The binder, an antibody Fv, covers a surface of a WYL domain-containing protein from Coriobacteriales that is formed by helices, neighboring loops and a stretch of strand. Acidic and basic side chains lie there among exposed aromatic and aliphatic ones. No experimental data stand behind the structures or binding outcomes described here; all are computed.

Target sequence: MRGLVAEEVECRRPWRFEIEFDEGKAAPHGTTADELYDRVGAFVEPYGNVRVARGTWQVCEGADEFRAQPVALARLVRERWVMQSVRAITYCEDGVEGDYLDVVRRVSPRLICD

Starting Fv sequence: VH: DVQLQESGPSLVKPSQTLSLTCSVTGDIVTNGPNSWIRKFPGNRLEYMGYVTYSGFIVYNPSLKSRISITRDTSKNQYYLDLNSVTTEDTATYYCANSHKDYWGQGTLVTVSA VL: DIVLTQSPATLSVTPGNSVSLSCRASQSDLMLIHWYQQKSHESPRLLIKYYVIRASGIPSRFSGSGSGTDFTLSINSVETEDFGMYFCQQQSDGSITFGGGTKLEIK

In silico complex, binder last:
Amino acid sequence: MRGLVAEEVECRRPWRFEIEFDEGKAAPHGTTADELYDRVGAFVEPYGNVRVARGTWQVCEGADEFRAQPVALARLVRERWVMQSVRAITYCEDGVEGDYLDVVRRVSPRLICD
Amino acid sequence: DVQLQESGPSLVKPSQTLSLTCSVTGDIVTNGPNSWIRKFPGNRLEYMGYVTYSGFIVYNPSLKSRISITRDTSKNQYYLDLNSVTTEDTATYYCANSHKDYWGQGTLVTVSA
Amino acid sequence: DIVLTQSPATLSVTPGNSVSLSCRASQSDLMLIHWYQQKSHESPRLLIKYYVIRASGIPSRFSGSGSGTDFTLSINSVETEDFGMYFCQQQSDGSITFGGGTKLEIK
């Protein structure tokens, strides 16, 4: 629910996350949002995810959703190139939506870039 | 309402296979992940393993040589088989979907000669 | 594998007072921490997932915190229904383990 437009969205059964990059934050680091989305894909797809939209990855058929989603996200946000340009990260687990940047802000605030 | 219910023997002899069934109602078993967790005397918990919604299975490495978790989508059930039990396997066994906070009531299994 | 050490083993408290329950991991890995409550003769109940997120229906007097290897469950103004066992659980790549638990009891 948090970090997105305030409409309640029913998540599909496969666990998924959506990440959104800010072009204004990406440009000073010499990159574009499209390049960042491709790089996210290279990072999270080996954990058992497939890209289903420009900034959205969901668990593959037959994959371990705990590894693919929460473990992969916990590792992804430790990547400086992610946090330098990210605007939002939203996860959906069985119809429950959450704001993952809020989790990072509360647990590991040193990872947050202004 | 989602309900999980364990069923199986309450007494098993050492060296036998412990077989438990989890029956799921109010949801489909493929909306996993579906877990087996046990509580030993003395209140220690152990996560035994789980089967994901798509059928991938993860086992606790300490049990990997003895454990099997399977499911039957037509019966809306999933199962635990634990081979070669000893008295140290005496515990209350729970089936659970822990990420949705659904738990069975637990079933005490005593392993005794 | 990752060992979670919970302390104290038993914590006695007068209702209305606040407490903190400790969970320490044996290694600093990228792991997810969850907290569960289990009262006598009941199944476990999820309190906190992902370090800090209260599960549905959990009162705001429960909160999680910590990072690295040191994690804490805080209960502000303990109520009589809060007495029981509290477990932390880690989840990392290929590993899920529970701590040994803390018994919260009336003083």
């Amino acid at each position: 629910m948090r970090g997105l437009v305030a409409e309640e969205v029913e998540c599909r059964r496969p666990w998924r996350f959506e990440i959104e990059f800010d072009e204004g934050k990406a440009a000073p680091h010499g990159t574009t949002a499209d390049e960042l989305y491709d790089r996210v894909g290279a990072f999270v797809e080996p954990y058992g995810n497939v890209r289903v939209a420009r900034g959205t990855w969901q668990v593959c058929e037959g994959a371990d959703e705990f590894r693919a989603q929460p473990v992969a996200l916990a590792r992804l946000v430790r990547e400086r190139w992610v946090m330098q340009s990210v605007r939002a990260i939203t996860y959906c687990e069985d119809g429950v939506e959450g704001d993952y940047l809020d989790v990072v802000r509360r647990v590991s605030p040193r990872l947050i870039c202004d | 309402d989602v309900q999980l219910q364990e069923s199986g023997p309450s007494l098993v002899k050492p060296s036998q296979t412990l077989s438990l069934t989890c029956s799921v109602t109010g949801d489909i078993v493929t909306n996993g992940p579906n877990s087996w967790i046990r509580k030993f005397p003395g209140n220690r918990l152990e996560y035994m393993g789980y089967v994901t919604y798509s059928g991938f299975i993860v086992y606790n490495p300490s049990l990997k040589s003895r454990i099997s978790i399977t499911r039957d989508t037509s019966k809306n059930q999933y199962y635990l088989d634990l081979n070669s039990v000893t008295t140290e396997d005496t515990a209350t066994y729970y089936c659970a979907n822990s990420h949705k906070d659904y738990w069975g009531q637990g079933t005490l299994v005593t392993v005794s000669a | 594998d990752i060992v979670l050490t919970q302390s104290p083993a038993t914590l006695s408290v007068t209702p209305g007072n606040s407490v903190s329950l400790s969970c320490r991991a044996s290694q600093s890995d990228l792991m997810l921490i969850h907290w569960y409550q289990q009262k006598s003769h009941e199944s476990p109940r999820l309190l906190i997932k992902y370090y800090v997120i209260r599960a549905s229906g959990i009162p705001s007097r429960f909160s999680g915190s910590g990072s690295g290897t040191d994690f804490t469950l805080s209960i502000n103004s303990v109520e009589t229904e809060d007495f029981g066992m509290y477990f932390c659980q880690q989840q990392s790549d290929g590993s899920i383990t529970f701590g040994g638990g803390t018994k919260l009891e009336i003083k």

Residues are numbered sequentially along each chain, not by an antibody convention. HC and LC mark the binder's heavy and light chains, and the parent is the best design so far.

## Mutant 1

As a variant of the starting design, HC T52I + Y53F is predicted to be a weaker binder. In CDR-H2, isoleucine keeps the threonine's contacts with target D64 and E65, while phenylalanine loses the tyrosine's faint contact with target R13 and E65. HC S54 also loses a hydrogen bond to the backbone of target A63. Both replacements remove a hydroxyl, which may suit this acidic patch poorly. The parent is kept.

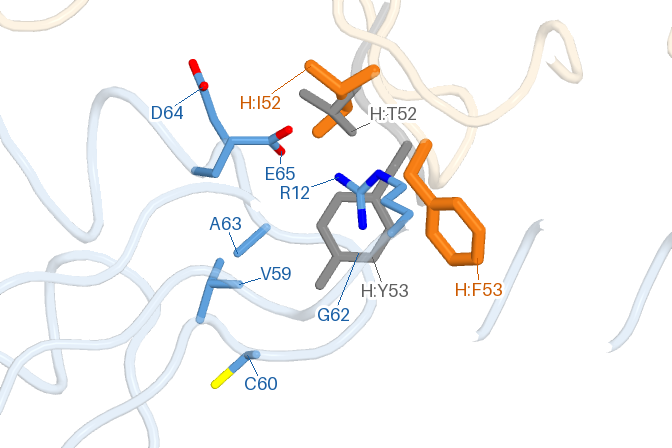
HC T52I + Y53F near target G62, A63, D64 and E65, with old side chains gray, new ones orange and target residues blue. Here and below, any dashes link polar atoms that lie close in one sampled model; a bond that most other predictions lack is treated as absent in the text.

## Mutant 2

The HC Y50I + T52N variant is modelled to perform worse than the parent. HC Y50 lies against target D64 and F66 and hydrogen-bonds to D64, whereas the shorter, nonpolar isoleucine only grazes F66. HC N52 forms its own hydrogen bond to D64 and contacts E65 and F66, but this apparently cannot make up for the missing ring. Neither replacement is retained.

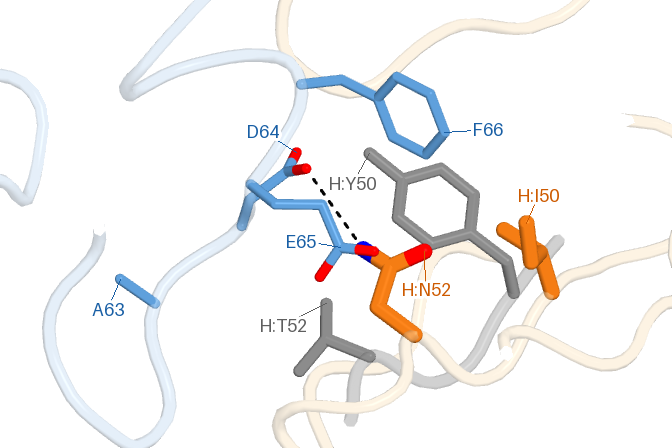
HC Y50I + T52N beside target D64, E65 and F66.

## Mutant 3

The computed binding call for HC H99R + K100R is a large gain. The two CDR-H3 positions effectively trade partners. HC H99 rests against target W15 and F66, but R99 reaches target D94 and V96, forming a salt bridge and a backbone hydrogen bond with D94. Position 100 moves from D94 to F66, and HC S98 adds another hydrogen bond to D94.

Arginine's guanidinium group can donate several hydrogen bonds or lie flat against a ring, so it plausibly suits both sites, although the two contributions cannot be separated. This mutant becomes the parent.

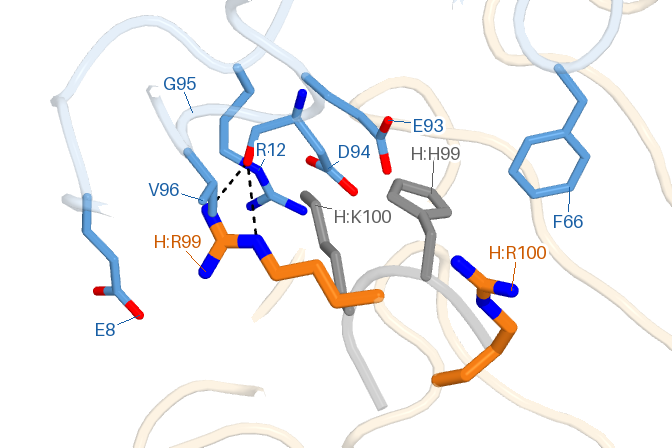
HC H99R + K100R with target F66, E93, D94 and V96.

## Mutant 4

Model output for HC G32R + F56G indicates impaired binding. In CDR-H1, HC R32 forms a salt bridge with target E65, which the glycine scarcely reaches. However, adjacent HC P33 loses its contacts with target W15, E65 and F66, and removing the HC F56 ring ends its contact with target G62. The new charge pair seems not to repay the lost packing, and the parent stands.

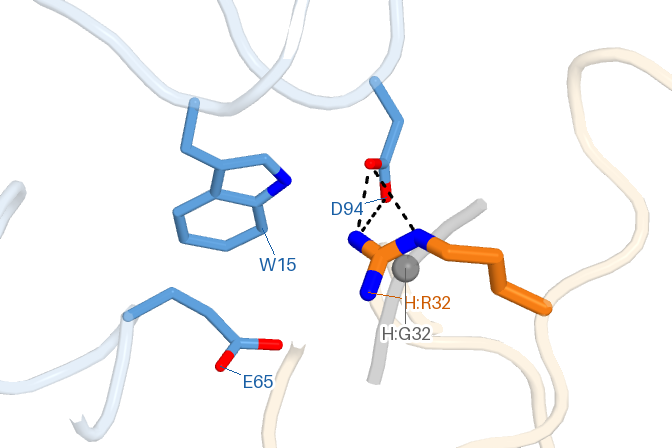
HC G32R near target W15, E65 and D94, with the old binder laid onto the new pose.

## Mutant 5

All told, the HC D27S + G32L variant is predicted to bind far more weakly. Serine gives up the salt bridge between HC D27 and target R12 and merely brushes target E8. HC L32 contacts R12, but the pose shifts and HC P33 again loses W15, E65 and F66. This recurrence suggests that a bulky residue at HC 32 unseats the proline. Both replacements are dropped.

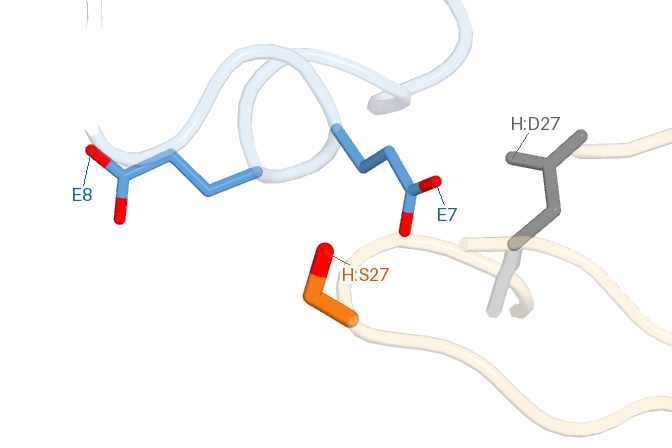
HC D27S near target E7 and E8, with the old binder laid onto the new pose.

## Mutant 6

Variant HC N31R + R99Q behaves in the model as a severely compromised binder. HC N31 touches the target only lightly, while the arginine presses a positive charge against target R12. HC Q99 lies on target F66 and has none of the arginine's bonds to D94, and the hydrogen bond from HC S98 to D94 also disappears. Charge repulsion and the loss of that network probably both contribute. The parent is unchanged.

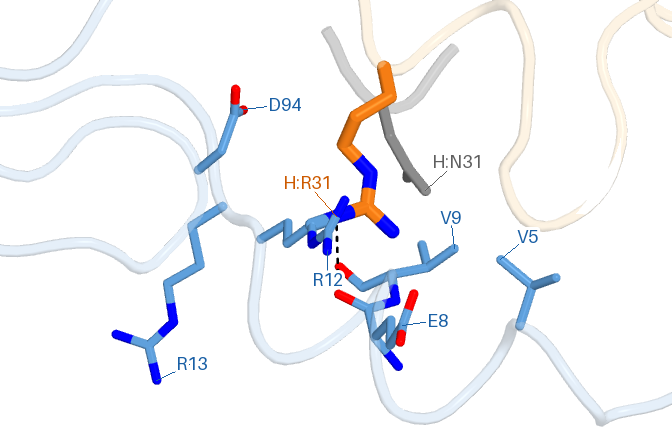
HC N31R near target E8, R12, R13 and D94.

## Mutant 7

Relative to the parent, LC Y50R + D93L is expected to be a much weaker binder. In CDR-L2, LC Y50 contacts target P70, Y91 and E93 and hydrogen-bonds to E93. Arginine keeps Y91 and forms a salt bridge with E93, but it loses P70, and LC K49 loses its own bridge to E93, so no net charge pair is added there. In CDR-L3, leucine preserves the contacts of LC D93 with target R67 and V71 but cannot pair with the charge of R67. The mutant is discarded.

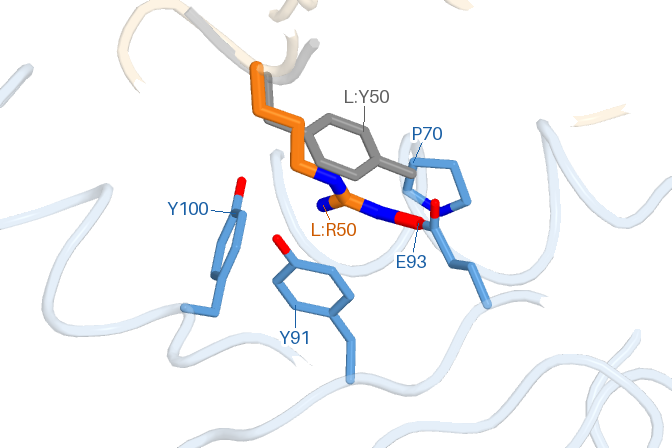
LC Y50R among target P70, Y91, E93 and Y100.

## Mutant 8

The HC Y53W + R99W variant is predicted to perform worse than the parent. In this parent, HC Y53 contacts target P14, V59 and E65 and makes a backbone hydrogen bond with E65. Tryptophan keeps P14, still hydrogen-bonds to E65, and exchanges V59 for R13. HC W99 settles against target W15, F66 and E93 and hydrogen-bonds to E93, but neither it nor HC S98 now bonds to D94. Added aromatic contact appears a poor substitute for that network, and the parent is kept.

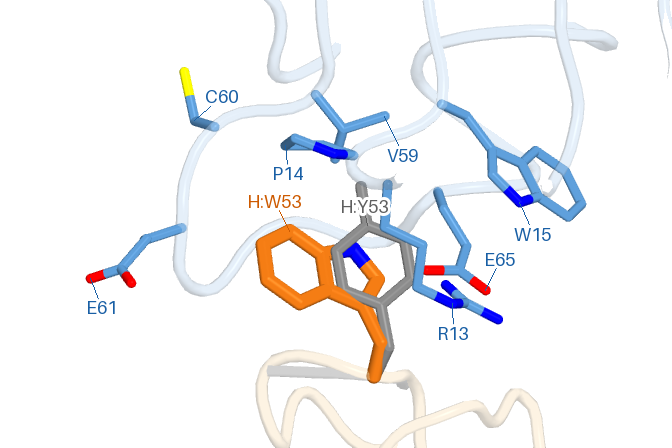
HC Y53W with target R13, P14, W15, V59 and E65.

## Mutant 9

For HC T52H + Y53F, the predicted binding call is a large loss. Histidine adds a hydrogen bond to target E65, but HC F53 holds none of the tyrosine's contacts with P14, V59 and E65. HC P33 also loses target W15 and F66, and HC Y50 its packing against D64. As in mutant 1, phenylalanine finds no stable partner, though a larger residue at HC 52 could be responsible in both cases. Neither replacement is carried forward.

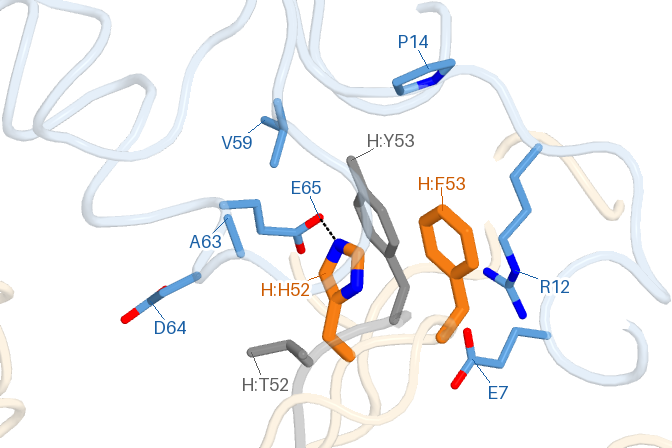
HC T52H + Y53F near target P14, V59, D64 and E65.

## Mutant 10

Model output for HC D27E + LC Y50S shows greatly impaired binding. Glutamate keeps the charge of HC D27 but not its salt bridge to target R12. Serine retains a hydroxyl, yet is presumably too short to stand in for LC Y50, and the contacts with target P70, Y91 and E93 vanish. HC R99 also loses its packing and backbone hydrogen bond with D94. Preserving a functional group seems insufficient when its reach changes. The parent stands.

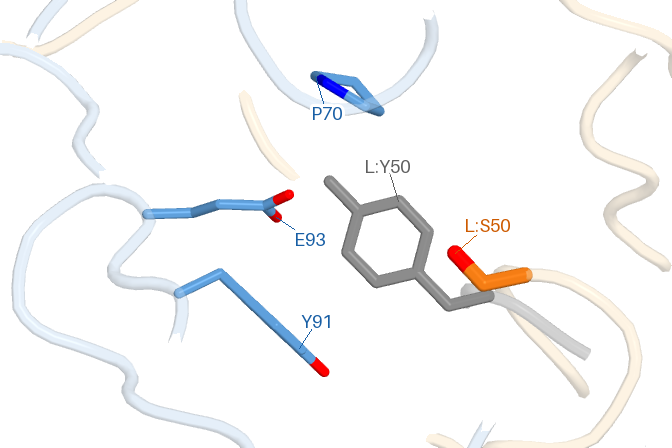
LC Y50S near target P70, Y91 and E93.

## Mutant 11

Overall, the HC Y53S + LC I53V variant is computed to bind more strongly. Serine gives up the tyrosine's packing against target P14, V59 and E65, but keeps the backbone hydrogen bond with E65 and adds a second hydrogen bond to that residue. In CDR-L2, valine loosens the isoleucine's contact with target V103 and only skims Y91, V103 and R106. A compact hydrogen-bond donor beside E65 is a plausible source of the gain, but neither replacement is tested alone. Both pass into the new parent.

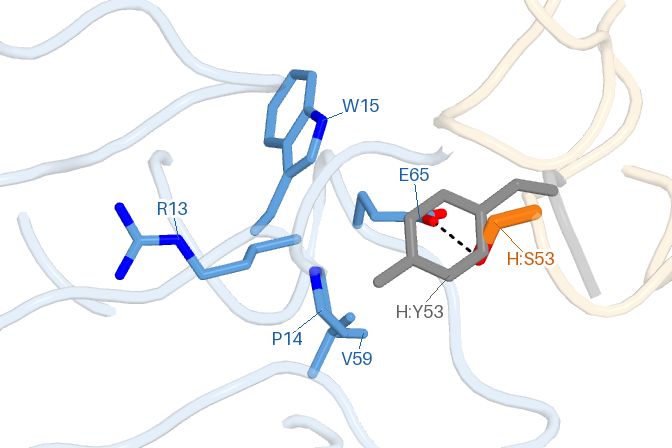
HC Y53S with target P14, W15, V59 and E65.

## Mutant 12

Variant LC S92Y + G94L is modelled as a compromised binder. The original CDR-L3 residues make little or no contact, and their larger successors do little more: tyrosine grazes target R75, and leucine D64 and R67. LC L32 and Q91 gain contact with target V71, but LC D93 loses packing against R67, LC L30 against R78, and LC Y51 against V103. The added bulk seems mainly to disturb existing contacts, and the parent is retained.

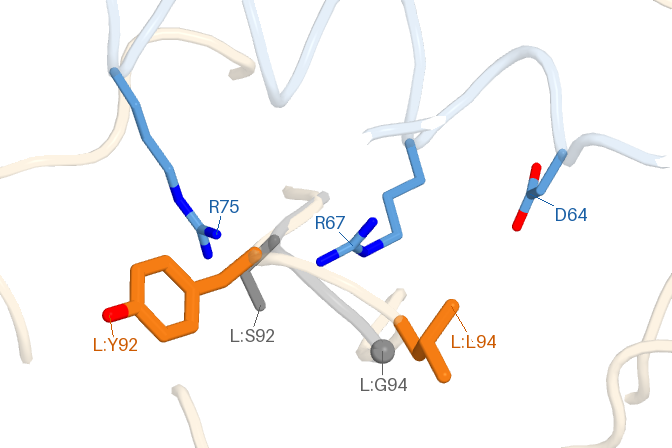
LC S92Y + G94L near target D64, R67 and R75.

## Mutant 13

Compared with the parent, HC N31Y + V58D is predicted to be a far weaker binder. HC N31 now lies against target R12 and hydrogen-bonds to its backbone, whereas tyrosine loses both interactions and just brushes D94. HC V58 lightly touches target D64, but aspartate makes no lasting contact, perhaps because the two carboxylates repel. HC R99 also loses its hydrogen bond to the D94 backbone. The mutant is set aside.

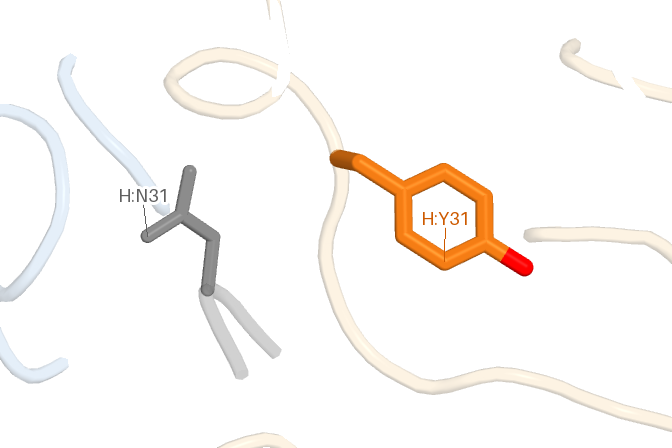
HC N31Y, with the old binder laid onto the new pose and no target residue close enough to be drawn.

## Mutant 14

The HC S54H + LC L32F variant is expected to perform about on par with the parent. Histidine keeps the serine's contact with target E61 but not its hydrogen bond to the G62 backbone, and phenylalanine meets target P70 as leucine does. In CDR-L1, LC M31 gains target V71 and A74, while LC L30 trades its packing against R75 and R78 for a backbone hydrogen bond with R78. LC K49 loses its salt bridge to E93. These changes may roughly cancel, and the parent is kept.

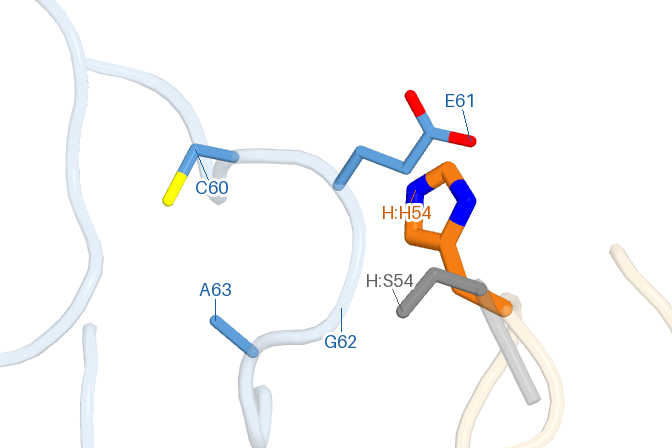
HC S54H beside target C60, E61, G62 and A63.

## Mutant 15

The modelled binding call for HC G32D + S98R is a loss. HC R98 contacts target F66 at the cost of the serine's hydrogen bond to D94, and HC Y50 loses F66. HC D32 makes only slight contact with target R12, in place of the glycine's slight contact with W15 and E65. HC P33 loses W15, as with the other replacements of G32, suggesting that even a modest side chain is disruptive there. Neither replacement is kept.

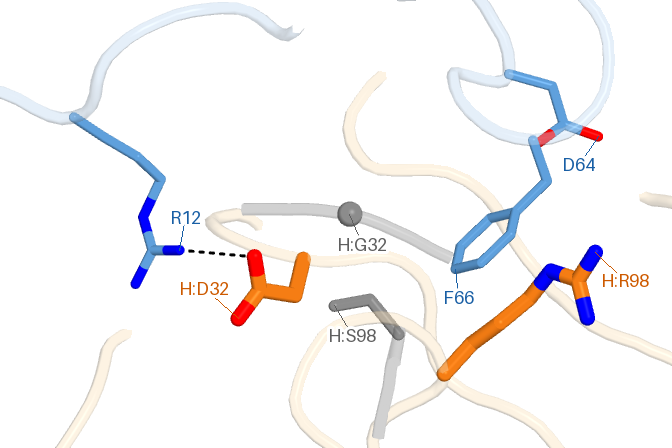
HC G32D + S98R near target R12, D64 and F66, with the old binder laid onto the new pose.

## The resulting design

Mutant 11 is the best design overall, carrying HC Y53S + H99R + K100R and LC I53V. It is predicted to bind far better than the starting Fv, and its interface is modelled with confidence.

Final Fv sequence: VH: DVQLQESGPSLVKPSQTLSLTCSVTGDIVTNGPNSWIRKFPGNRLEYMGYVTSSGFIVYNPSLKSRISITRDTSKNQYYLDLNSVTTEDTATYYCANSRRDYWGQGTLVTVSA VL: DIVLTQSPATLSVTPGNSVSLSCRASQSDLMLIHWYQQKSHESPRLLIKYYVVRASGIPSRFSGSGSGTDFTLSINSVETEDFGMYFCQQQSDGSITFGGGTKLEIK

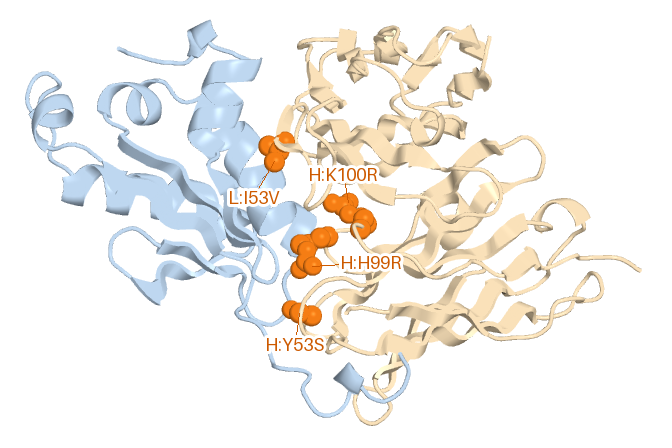
The whole final complex, with the target pale blue, the binder pale orange and side chains that differ from the start as orange spheres.

## What the target wants

Because every mutant carries two replacements, preferences at single positions are inferences. The predictions favor arginine at HC 99 and serine at HC 98 to engage target D94, with arginine at HC 100 against F66. Target F66 is also enclosed by HC P33 and Y50 and LC Q91 and I96. The acidic pair D64 and E65 appears best served by hydroxyl groups, from tyrosine at HC 50 and serine at HC 53, and the backbone of target R12 by asparagine at HC 31.

On the light chain, the predictions favor tyrosine at LC 50 for target P70, Y91 and E93, and aspartate at LC 93 for R67 and R75. LC Y51 and V52 cover the helix bearing target V103 and V107, while larger rings at HC 54 and LC 32 appear tolerated without benefit.

The predictions disfavor replacing glycine at HC 32, enlarging HC 52 or LC 92 and 94, and placing a positive charge at HC 31 beside target R12 or a negative one at HC 58 near D64. They also disfavor buying a new salt bridge or aromatic contact at the expense of the D94 network or the packing around F66.